The target is a winged helix-turn-helix transcriptional regulator from Micromonospora.

Target sequence: MTTDEKVLTLMARPRWRDEPPTAGELADRLGLPTDTVSTALQQLAADGKVRRVGEAFNGAWTWAPGKEQ

Starting nanobody, numbered sequentially along the chain: QVQLQESGGGLVQPGGSLRLSCAASGRTSSSNVWSWFRQAPGKEREFVAVAGWGGDFTFYADSVQGRFTVSRDDAKNTVYLQMNSLKPEDTAVYYCAIDDGRSRPLDYLYWGQGTQVTVSS

Structure prediction before any mutation:
Amino acid sequence: MTTDEKVLTLMARPRWRDEPPTAGELADRLGLPTDTVSTALQQLAADGKVRRVGEAFNGAWTWAPGKEQ
Amino acid sequence: QVQLQESGGGLVQPGGSLRLSCAASGRTSSSNVWSWFRQAPGKEREFVAVAGWGGDFTFYADSVQGRFTVSRDDAKNTVYLQMNSLKPEDTAVYYCAIDDGRSRPLDYLYWGQGTQVTVSS
């Protein structure tokens, strides 16, 4: 699986539905560097597959899946 | 324990359609995440589609976007993959897998045995 596919699959879990994750939270769960996941999220956003939806307590951006369907 | 059984594979002409099914036996939950993967001869297994919790989130590999549709029927413990506009490069063994929402997201605990899809004139 590519990093983008790993990120999308993790975001599909119901635990994130009401608490959109940060890149750091996704990276921790995937065992990947935060920069790697942040780059993937930016590419996925450019592709319309995810969107930035807010900020966590620490100021990091939070992300949700795109809702094109 | 959960066992997965894929069905619906076969031989089809380019441009044709197939519908794959994956039925689960044993304990499942509406919070499971279902995924489809495929593996062509001599290649690594690749992601095809995911059906997220409750069916609200679906994602597709770029190579199948717009041609394949994943759906789930939690009452029947079954996930489906509708494959339209099939191409020779879609030829592969197709696997379903369940992520039970545990903390290790890419450690799919349950995999099917696979169903062969062959797209050839």
């Amino acid at each position: 699986m590519t990093t983008d596919e790993k990120v999308l699959t993790l975001m599909a879990r119901p635990r994130w539905r009401d608490e959109p994750p940060t890149a750091g939270e996704l990276a921790d769960r995937l065992g990947l560097p935060t920069d790697t996941v942040s780059t993937a999220l930016q590419q996925l956003a450019a592709d319309g597959k995810v969107r930035r939806v807010g900020e966590a307590f620490n100021g990091a951006w939070t992300w949700a899946p795109g809702k094109e369907q | 324990q959960v066992q997965l059984q894929e069905s619906g594979g076969g031989l089809v002409q380019p441009g044709g359609s197939l519908r794959l099914s994956c039925a689960a036996s044993g304990r499942t939950s509406s919070s499971n995440v279902w995924s489809w993967f495929r593996q062509a001869p001599g290649k690594e297994r690749e992601f095809v589609a995911v059906a997220g919790w409750g069916g609200d989130f679906t994602f597709y590999a770029d190579s199948v976007q717009g041609r394949f549709t994943v759906s789930r029927d939690d009452a029947k413990n079954t996930v489906y993959l509708q494959m339209n506009s099939l191409k020779p490069e879609d030829t592969a063994v197709y696997y379903c897998a369940i992520d039970d929402g545990r903390s290790r997201p890419l450690d799919y605990l349950y995999w099917g045995q696979g169903t062969q899809v062959t797209v050839s004139s």

All structures and binding outcomes here were computed, not measured.

The first design changed the binder's Phe59 to Tyr in CDR2, where the phenyl ring had rested against the target's Leu8 and Pro65. The binder was now predicted to bind less readily, and the change was dropped. It could not be placed reliably; the added hydroxyl may have suited this nonpolar patch poorly.

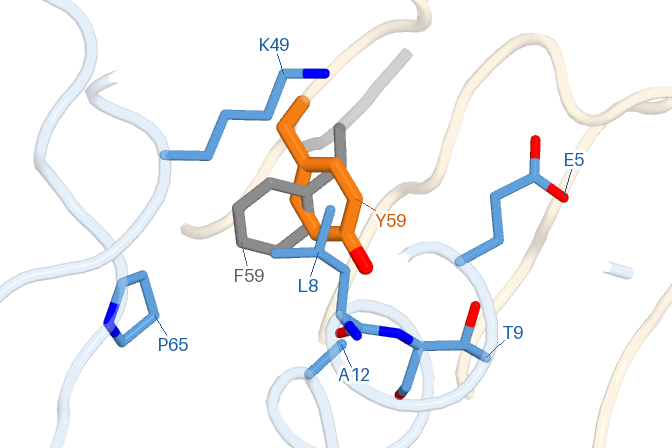
Phe59 to Tyr near the target's Leu8, Lys49 and Pro65, with the old side chain gray, the new one orange and target residues blue. In every panel, a dashed line is a polar contact in that particular model; the discussion ignores those that don't recur across predictions.

Next came Gly52 to Asn, at a CDR2 position that had grazed the target's Ala12. Against the running best, predicted binding was essentially unchanged, so Gly stayed. Asn hydrogen-bonded to the target's Ala12 backbone and met Pro14, and the binder's Phe57 reached Ala12. However, the binder's Trp53 lost the target's Pro14 and Arg17, so gains and losses probably cancelled.

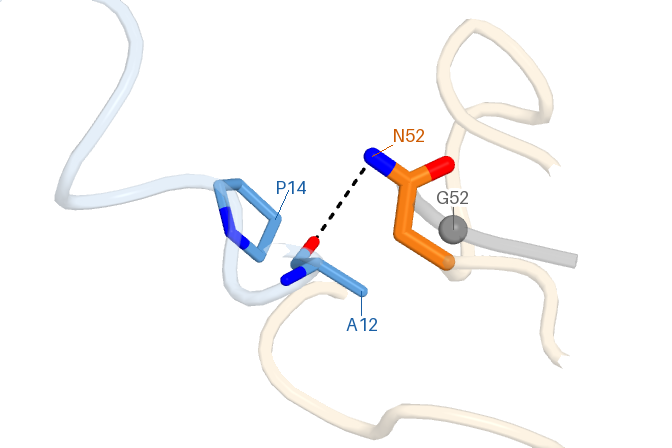
Gly52 to Asn beside the target's Ala12 and Pro14.

In CDR3, Asp99 to Glu lengthened a side chain that formed a salt bridge with the target's Arg13. This binder was predicted to stick better and became the running best. The bridge persisted, and the binder's Trp53 gained a backbone hydrogen bond to the target's Arg17, although its Pro105 left the target's Leu10 and Arg29. The extra methylene perhaps let the charges pair with less strain.

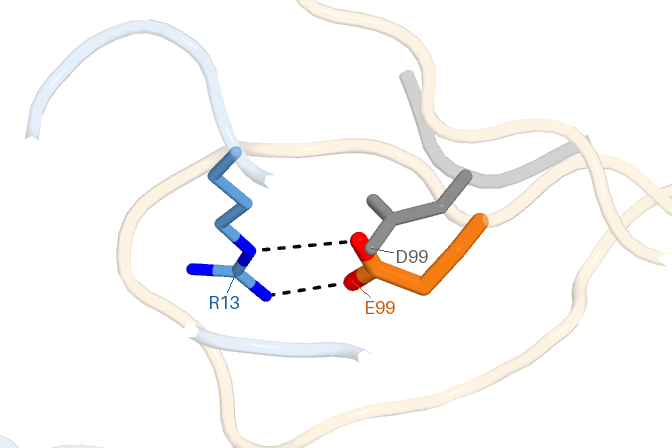
Asp99 to Glu beside the target's Arg13.

One design combined Ser30 to Asp in CDR1, Phe59 to Leu, and Ser103 to Trp in CDR3. Ser30 had brushed the target's Pro14, Phe59 had covered Leu8 and Pro65, and Ser103 had skimmed Arg13 and Arg29. Computed binding came out weaker, and none was kept. Neither Asp30 nor Trp103 made lasting contact, while Leu59 retained only the target's Leu8. Losing Pro65 may have mattered, but no change was isolated.

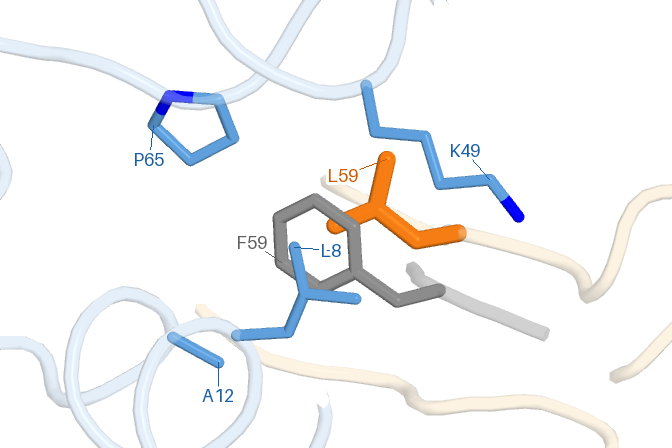
Phe59 to Leu with the target's Leu8, Ala12, Lys49 and Pro65.

Trp53 to Leu was paired with Phe59 to Ile, both in CDR2. Trp53 had lain against the target's Pro14 and Arg17, and Phe59 against Leu8 and Pro65. The binder was now expected to bind less readily, so both aromatics stayed. Ile59 preserved its partners and the binder's Val50 reached the target's Ala12, but Leu53 only grazed Arg17. This suggested that position 53 needed a broad ring.

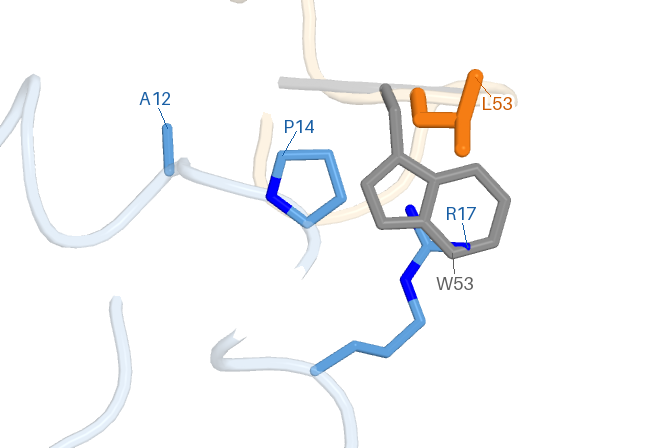
Trp53 to Leu near the target's Ala12, Pro14 and Arg17.

Gly52 to Leu came with Arg102 to Pro and Arg104 to Ser in CDR3. All three had made only glancing contact: Gly52 with the target's Ala12, Arg102 with Arg13 and Arg29, and Arg104 with Arg29. The prediction was for a far poorer binder than the running best, which stood. No dependable pose emerged. A bulky hydrophobe at 52 or a loop-stiffening proline could each have been responsible.

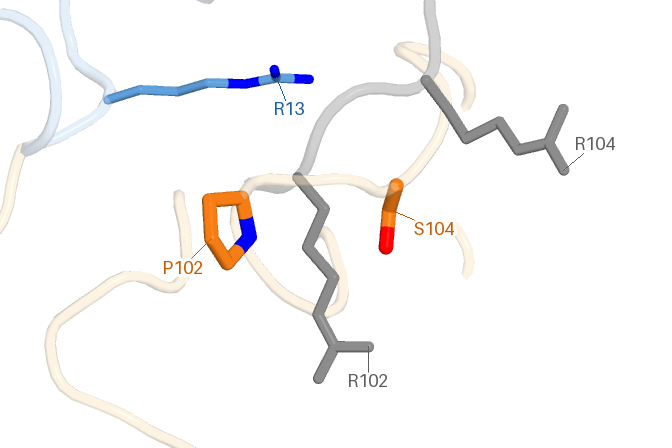
Arg104 to Ser and Arg102 to Pro near the target's Arg13, with the variant laid onto the earlier pose.

Another design made Asp56 to Ser in CDR2 and Tyr108 to Leu in CDR3. Asp56 had formed a salt bridge with the target's Arg17, and Tyr108 had leaned on Met1. This binder was predicted to stick worse and was set aside. Its placement was uncertain, and the loss of a charge could not be separated from the loss of a ring.

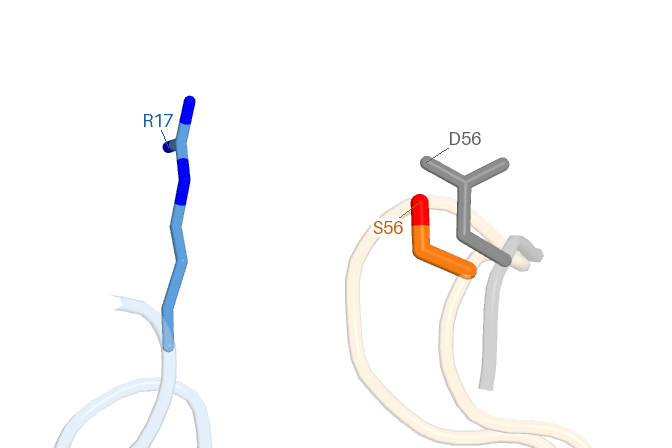
Asp56 to Ser beside the target's Arg17.

Ser31 to Ile altered a CDR1 residue that lightly touched the target's Pro14. Modelled binding came out weaker than for the running best, so Ser remained. With no reliable pose, contacts could not explain this, though a branched hydrophobe may have been awkward at the interface's edge.

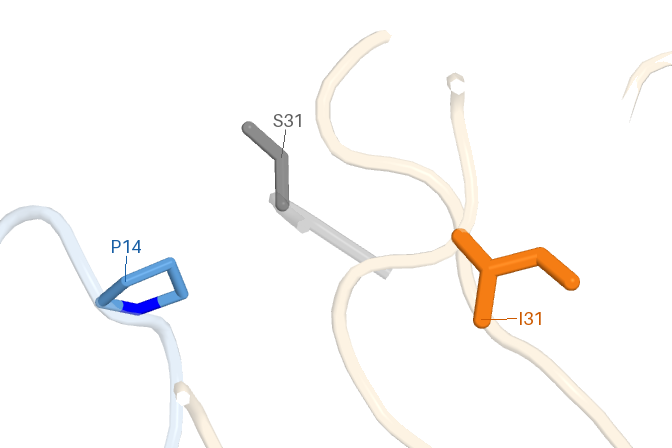
Ser31 to Ile near the target's Pro14, with the variant laid onto the earlier pose.

Phe59 to Arg was tried with two CDR3 changes, Gly101 to Leu and Tyr108 to Trp. The old residues had met the target's Leu8 and Pro65, Arg13 (faintly), and Met1, respectively. The binder was now predicted to bind less readily, and all were discarded. Its position was unresolved. A positive charge on a nonpolar patch near the target's Lys49 was one plausible liability.

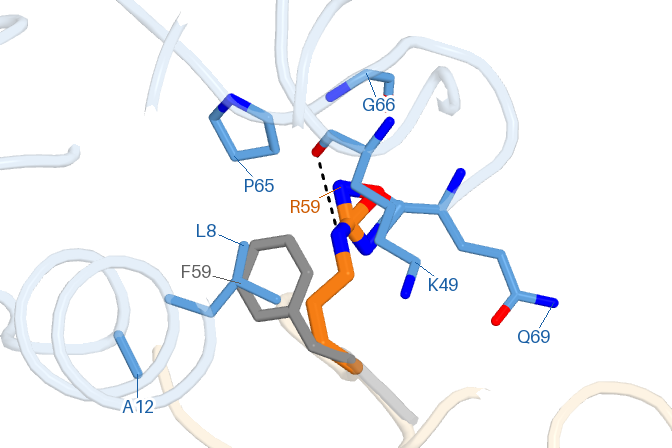
Phe59 to Arg among the target's Leu8, Ala12, Lys49 and Pro65.

Three larger aromatics entered together as Ser31 to Tyr, Phe59 to Trp and Gly101 to Trp. Ser31 had grazed the target's Pro14, Phe59 had covered Leu8 and Pro65, and Gly101 had brushed Arg13. These were predicted to leave a far poorer binder, and the running best held. No trustworthy pose was found. The combined bulk may have been excessive, but no single ring could be blamed.

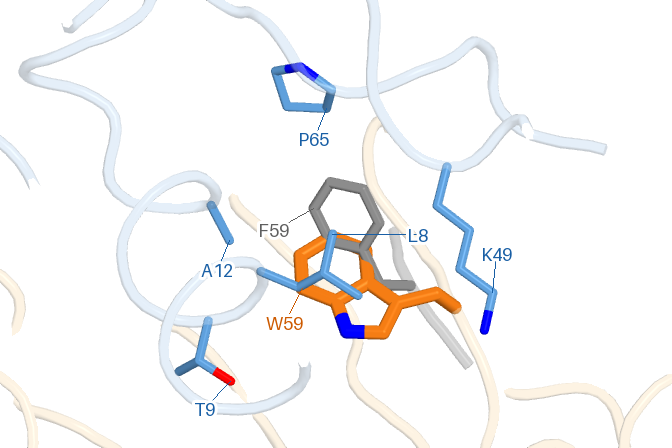
Phe59 to Trp with the target's Leu8, Thr9, Ala12, Lys49 and Pro65.

Asp56 to Gly removed the binder's side chain that paired with the target's Arg17. This binder was expected to stick about as well as the running best and was not adopted. Gly56 hardly reached Arg17, and the binder's Trp53 also let go of it, while Phe59 gained the target's Ala12. The salt bridge therefore seemed dispensable, as exposed ion pairs often are.

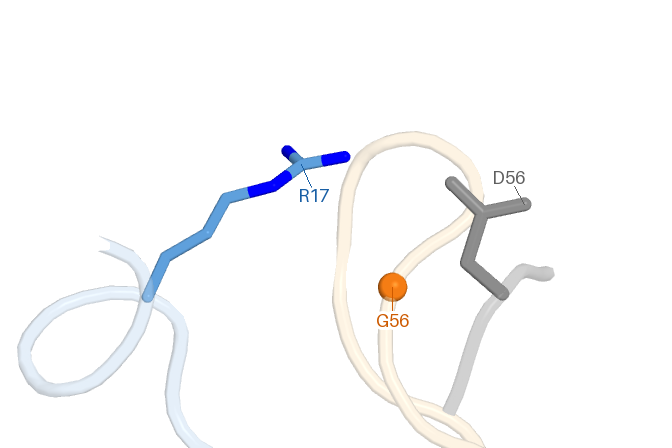
Asp56 to Gly beside the target's Arg17.

Glu99 to Asp was combined with Arg104 to Asp. Glu99 had bridged to the target's Arg13, while Arg104 had skimmed Arg29. Predicted binding came out about equal, so the running best stayed. Asp99 kept its bridge, and Asp104 formed salt bridges with both target arginines. Because Asp99 had earlier fared worse than Glu, the new acid may have offset that reversal.

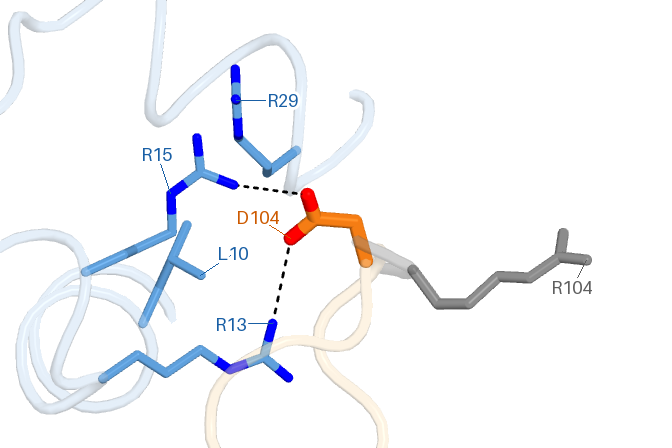
Arg104 to Asp near the target's Leu10, Arg13, Arg15 and Arg29.

Val33 to Asp in CDR1 accompanied Gly101 to Gln. Val33 had nestled against the target's Ala12 and Arg13, and Gly101 had grazed Arg13. The binder was now predicted to bind far less readily, and neither change was kept. It could not be placed with confidence. Burying a carboxylate against alanine could be costly even near an arginine, though Gln101 may also have interfered.

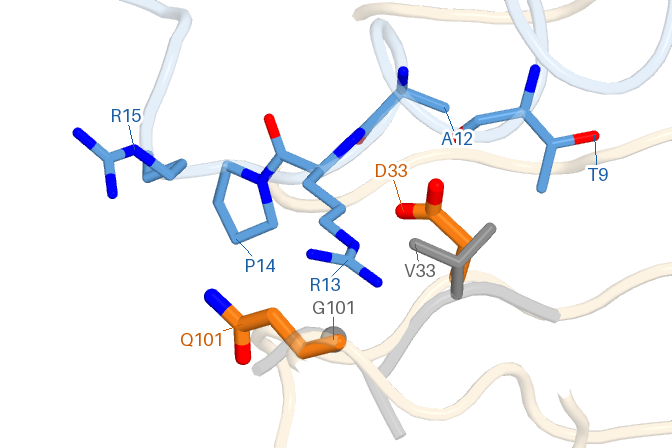
Val33 to Asp and Gly101 to Gln near the target's Ala12, Arg13 and Pro14, with the variant laid onto the earlier pose.

Within CDR2, Phe57 to Ala was paired with Phe59 to Trp. Both rings had touched the target's Pro65, and Phe59 also Leu8. The pair was predicted to make a far better binder, which became the running best. Trp59 spread across the target's Leu8, Met11, Ala12, Lys49 and Pro65 and hydrogen-bonded to the Lys49 backbone, while Ala57 made only light contact. The binder's Trp53 gained a backbone-to-backbone hydrogen bond with the target's Ala12 and contact with Arg13, and its Asp56 reached Pro65. Trp59 had earlier appeared in a far poorer design that retained Phe57, so shrinking this neighbor may have made room, although that design's other changes could also explain the difference.

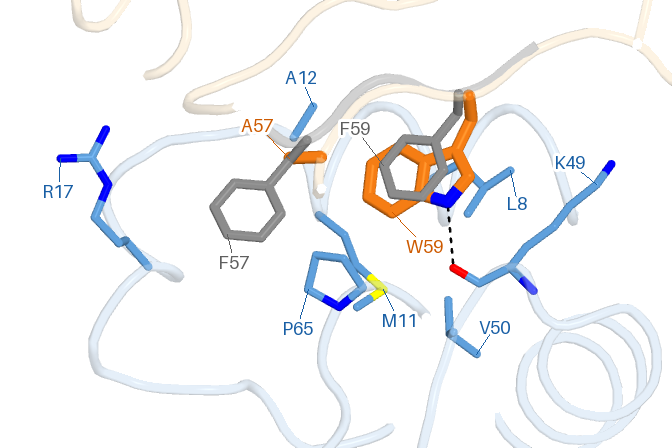
Phe59 to Trp and Phe57 to Ala with the target's Leu8, Met11, Ala12, Lys49 and Pro65.

The next design brought Ser31 to Met, Val50 to Leu and Gly52 to Ile. Val50, in CDR2, had sat against the target's Thr9, while Ser31 and Gly52 had brushed Pro14 and Ala12. This binder was predicted to stick far worse and was dropped. No reliable pose remained, perhaps because larger side chains crowded the target's helix.

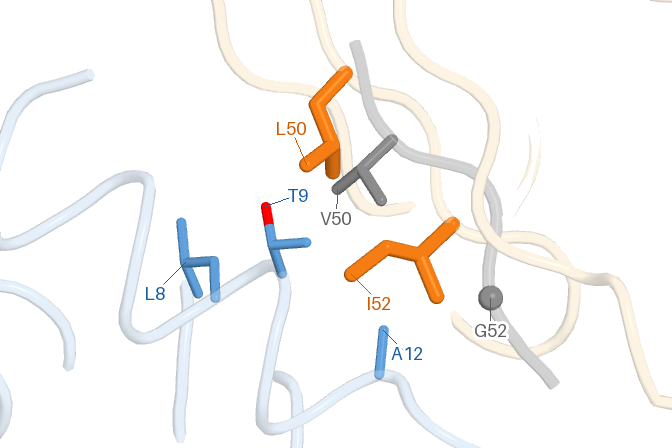
Val50 to Leu and Gly52 to Ile near the target's Leu8, Thr9 and Ala12.

Val50 to Tyr went in with Tyr108 to Thr. Val50 had contacted the target's Thr9, and Tyr108 now only skimmed Met1 and Thr9. Computed binding came out far weaker, and the running best stood. The pose was again uncertain. Both enlargements of Val50 had come in far poorer designs, suggesting limited room, though neither was tested alone.

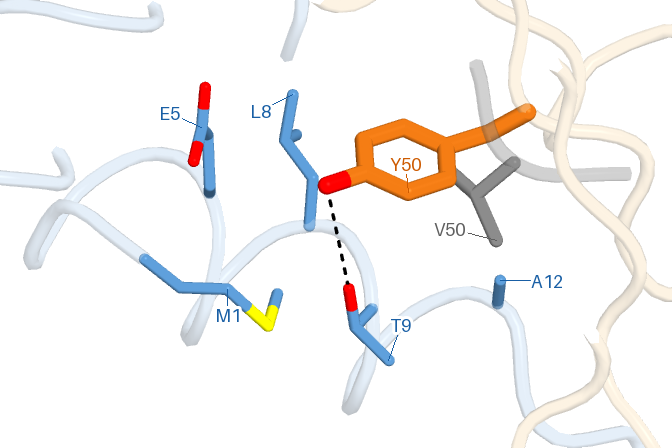
Val50 to Tyr near the target's Glu5, Leu8, Thr9 and Ala12.

Trp53 to Phe replaced a binder residue that by now touched the target's Ala12, Arg13, Pro14, Arg17 and Pro65 and hydrogen-bonded to the Met11 and Ala12 backbones. The binder was predicted to bind less readily, so Trp was retained. Phe kept most of the packing but lost Pro65 and the hydrogen bonds. Tryptophan's reach and its ring NH, which Phe lacks, probably both counted.

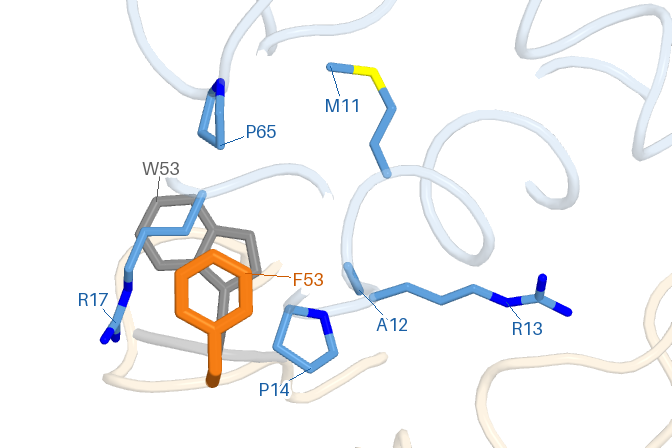
Trp53 to Phe with the target's Met11, Ala12, Arg13, Pro14, Arg17 and Pro65.

Asp56 to Glu, Leu106 to Glu and Tyr108 to Met came together. Asp56 had touched the target's Pro65, Leu106 in CDR3 had sat among Lys6, Thr9, Leu10 and Leu30, and Tyr108 had grazed Met1 and Thr9. The prediction was for a poorer binder, and none was carried forward. Glu56 kept its contact, Met108 made no lasting one, and the binder's Pro105 reached the target's Thr9. Glu106 held only the target's Lys6, through a salt bridge that probably could not repay the lost hydrophobic packing.

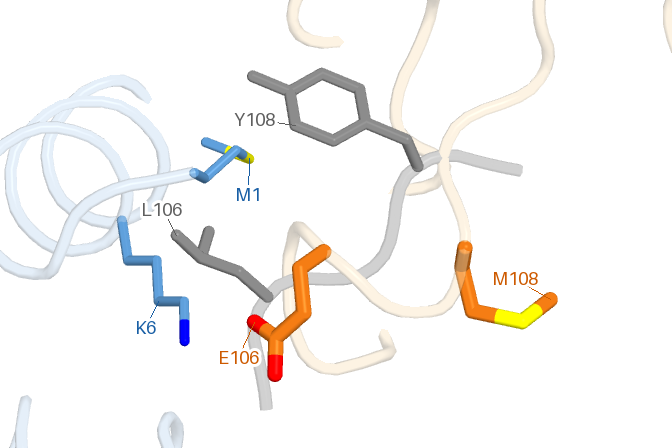
Leu106 to Glu and Tyr108 to Met near the target's Met1 and Lys6, with the old binder laid onto the new pose.

In CDR3, Pro105 to Thr joined Asp107 to Lys and Tyr108 to Phe. Pro105 had brushed the target's Arg13 and Arg29, Asp107 had no steady partner, and Tyr108 had grazed Met1 and Thr9. This binder was predicted to stick better and became the running best. Thr105 made a backbone hydrogen bond to the target's Arg13, Phe108 settled against Met1, and Lys107 had no steady partner either. Replacing proline may have relaxed the loop, but credit could not be divided.

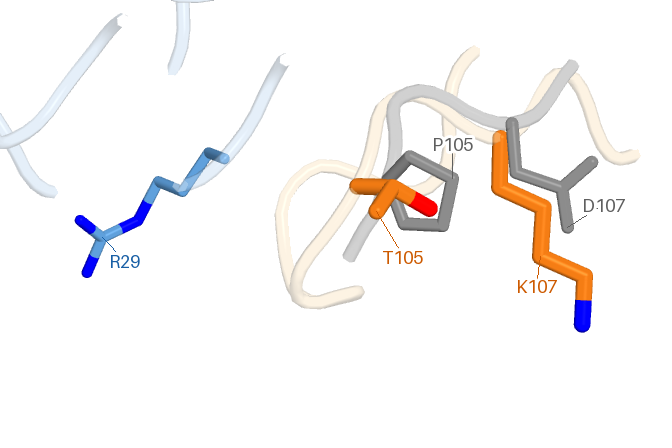
Pro105 to Thr and Asp107 to Lys near the target's Arg29.

That design was the best overall, with a confidently modelled interface and far stronger predicted binding than the start. It carried Phe57 to Ala, Phe59 to Trp, Asp99 to Glu, Pro105 to Thr, Asp107 to Lys and Tyr108 to Phe.

Its sequence: QVQLQESGGGLVQPGGSLRLSCAASGRTSSSNVWSWFRQAPGKEREFVAVAGWGGDATWYADSVQGRFTVSRDDAKNTVYLQMNSLKPEDTAVYYCAIEDGRSRTLKFLYWGQGTQVTVSS

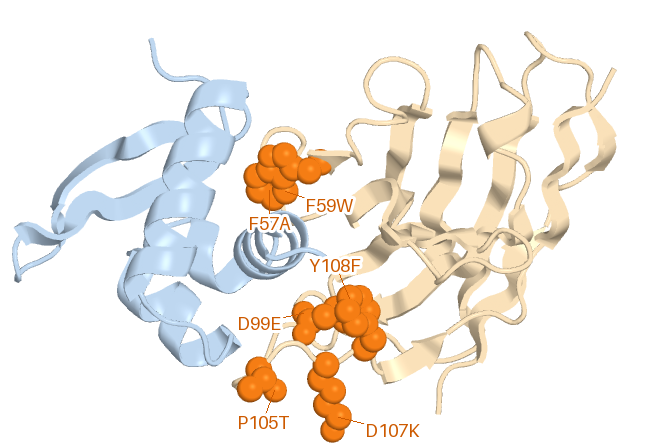
The whole final complex, with the target pale blue, the binder pale orange and side chains that differ from the start as orange spheres.

For this target, the predictions favored tryptophans at binder positions 53 and 59, combining broad packing with hydrogen bonds to the target's backbone, alongside a small residue at 57. They favored Glu99 opposite the target's Arg13, which was also held by backbone hydrogen bonds from the binder's Ser103 and Thr105. Nonpolar binder residues supplied much of the rest: Val33 against the target's Ala12 and Arg13, Leu106 against Leu10 and Leu30, and Phe108 and framework Phe37 against Met1. Framework Phe47 met the target's Glu5, and the binder's Asp62 and Arg104 paired with the target's Lys49 and Asp28, whereas the charge at binder position 56 appeared optional.

The predictions disfavored smaller residues at binder position 53, Tyr at 59 and Ile at 31. With less certainty, because the changes came in groups, they also disfavored bulky hydrophobes at 50 and 52, larger residues at 101, and acids in place of Val33 or Leu106.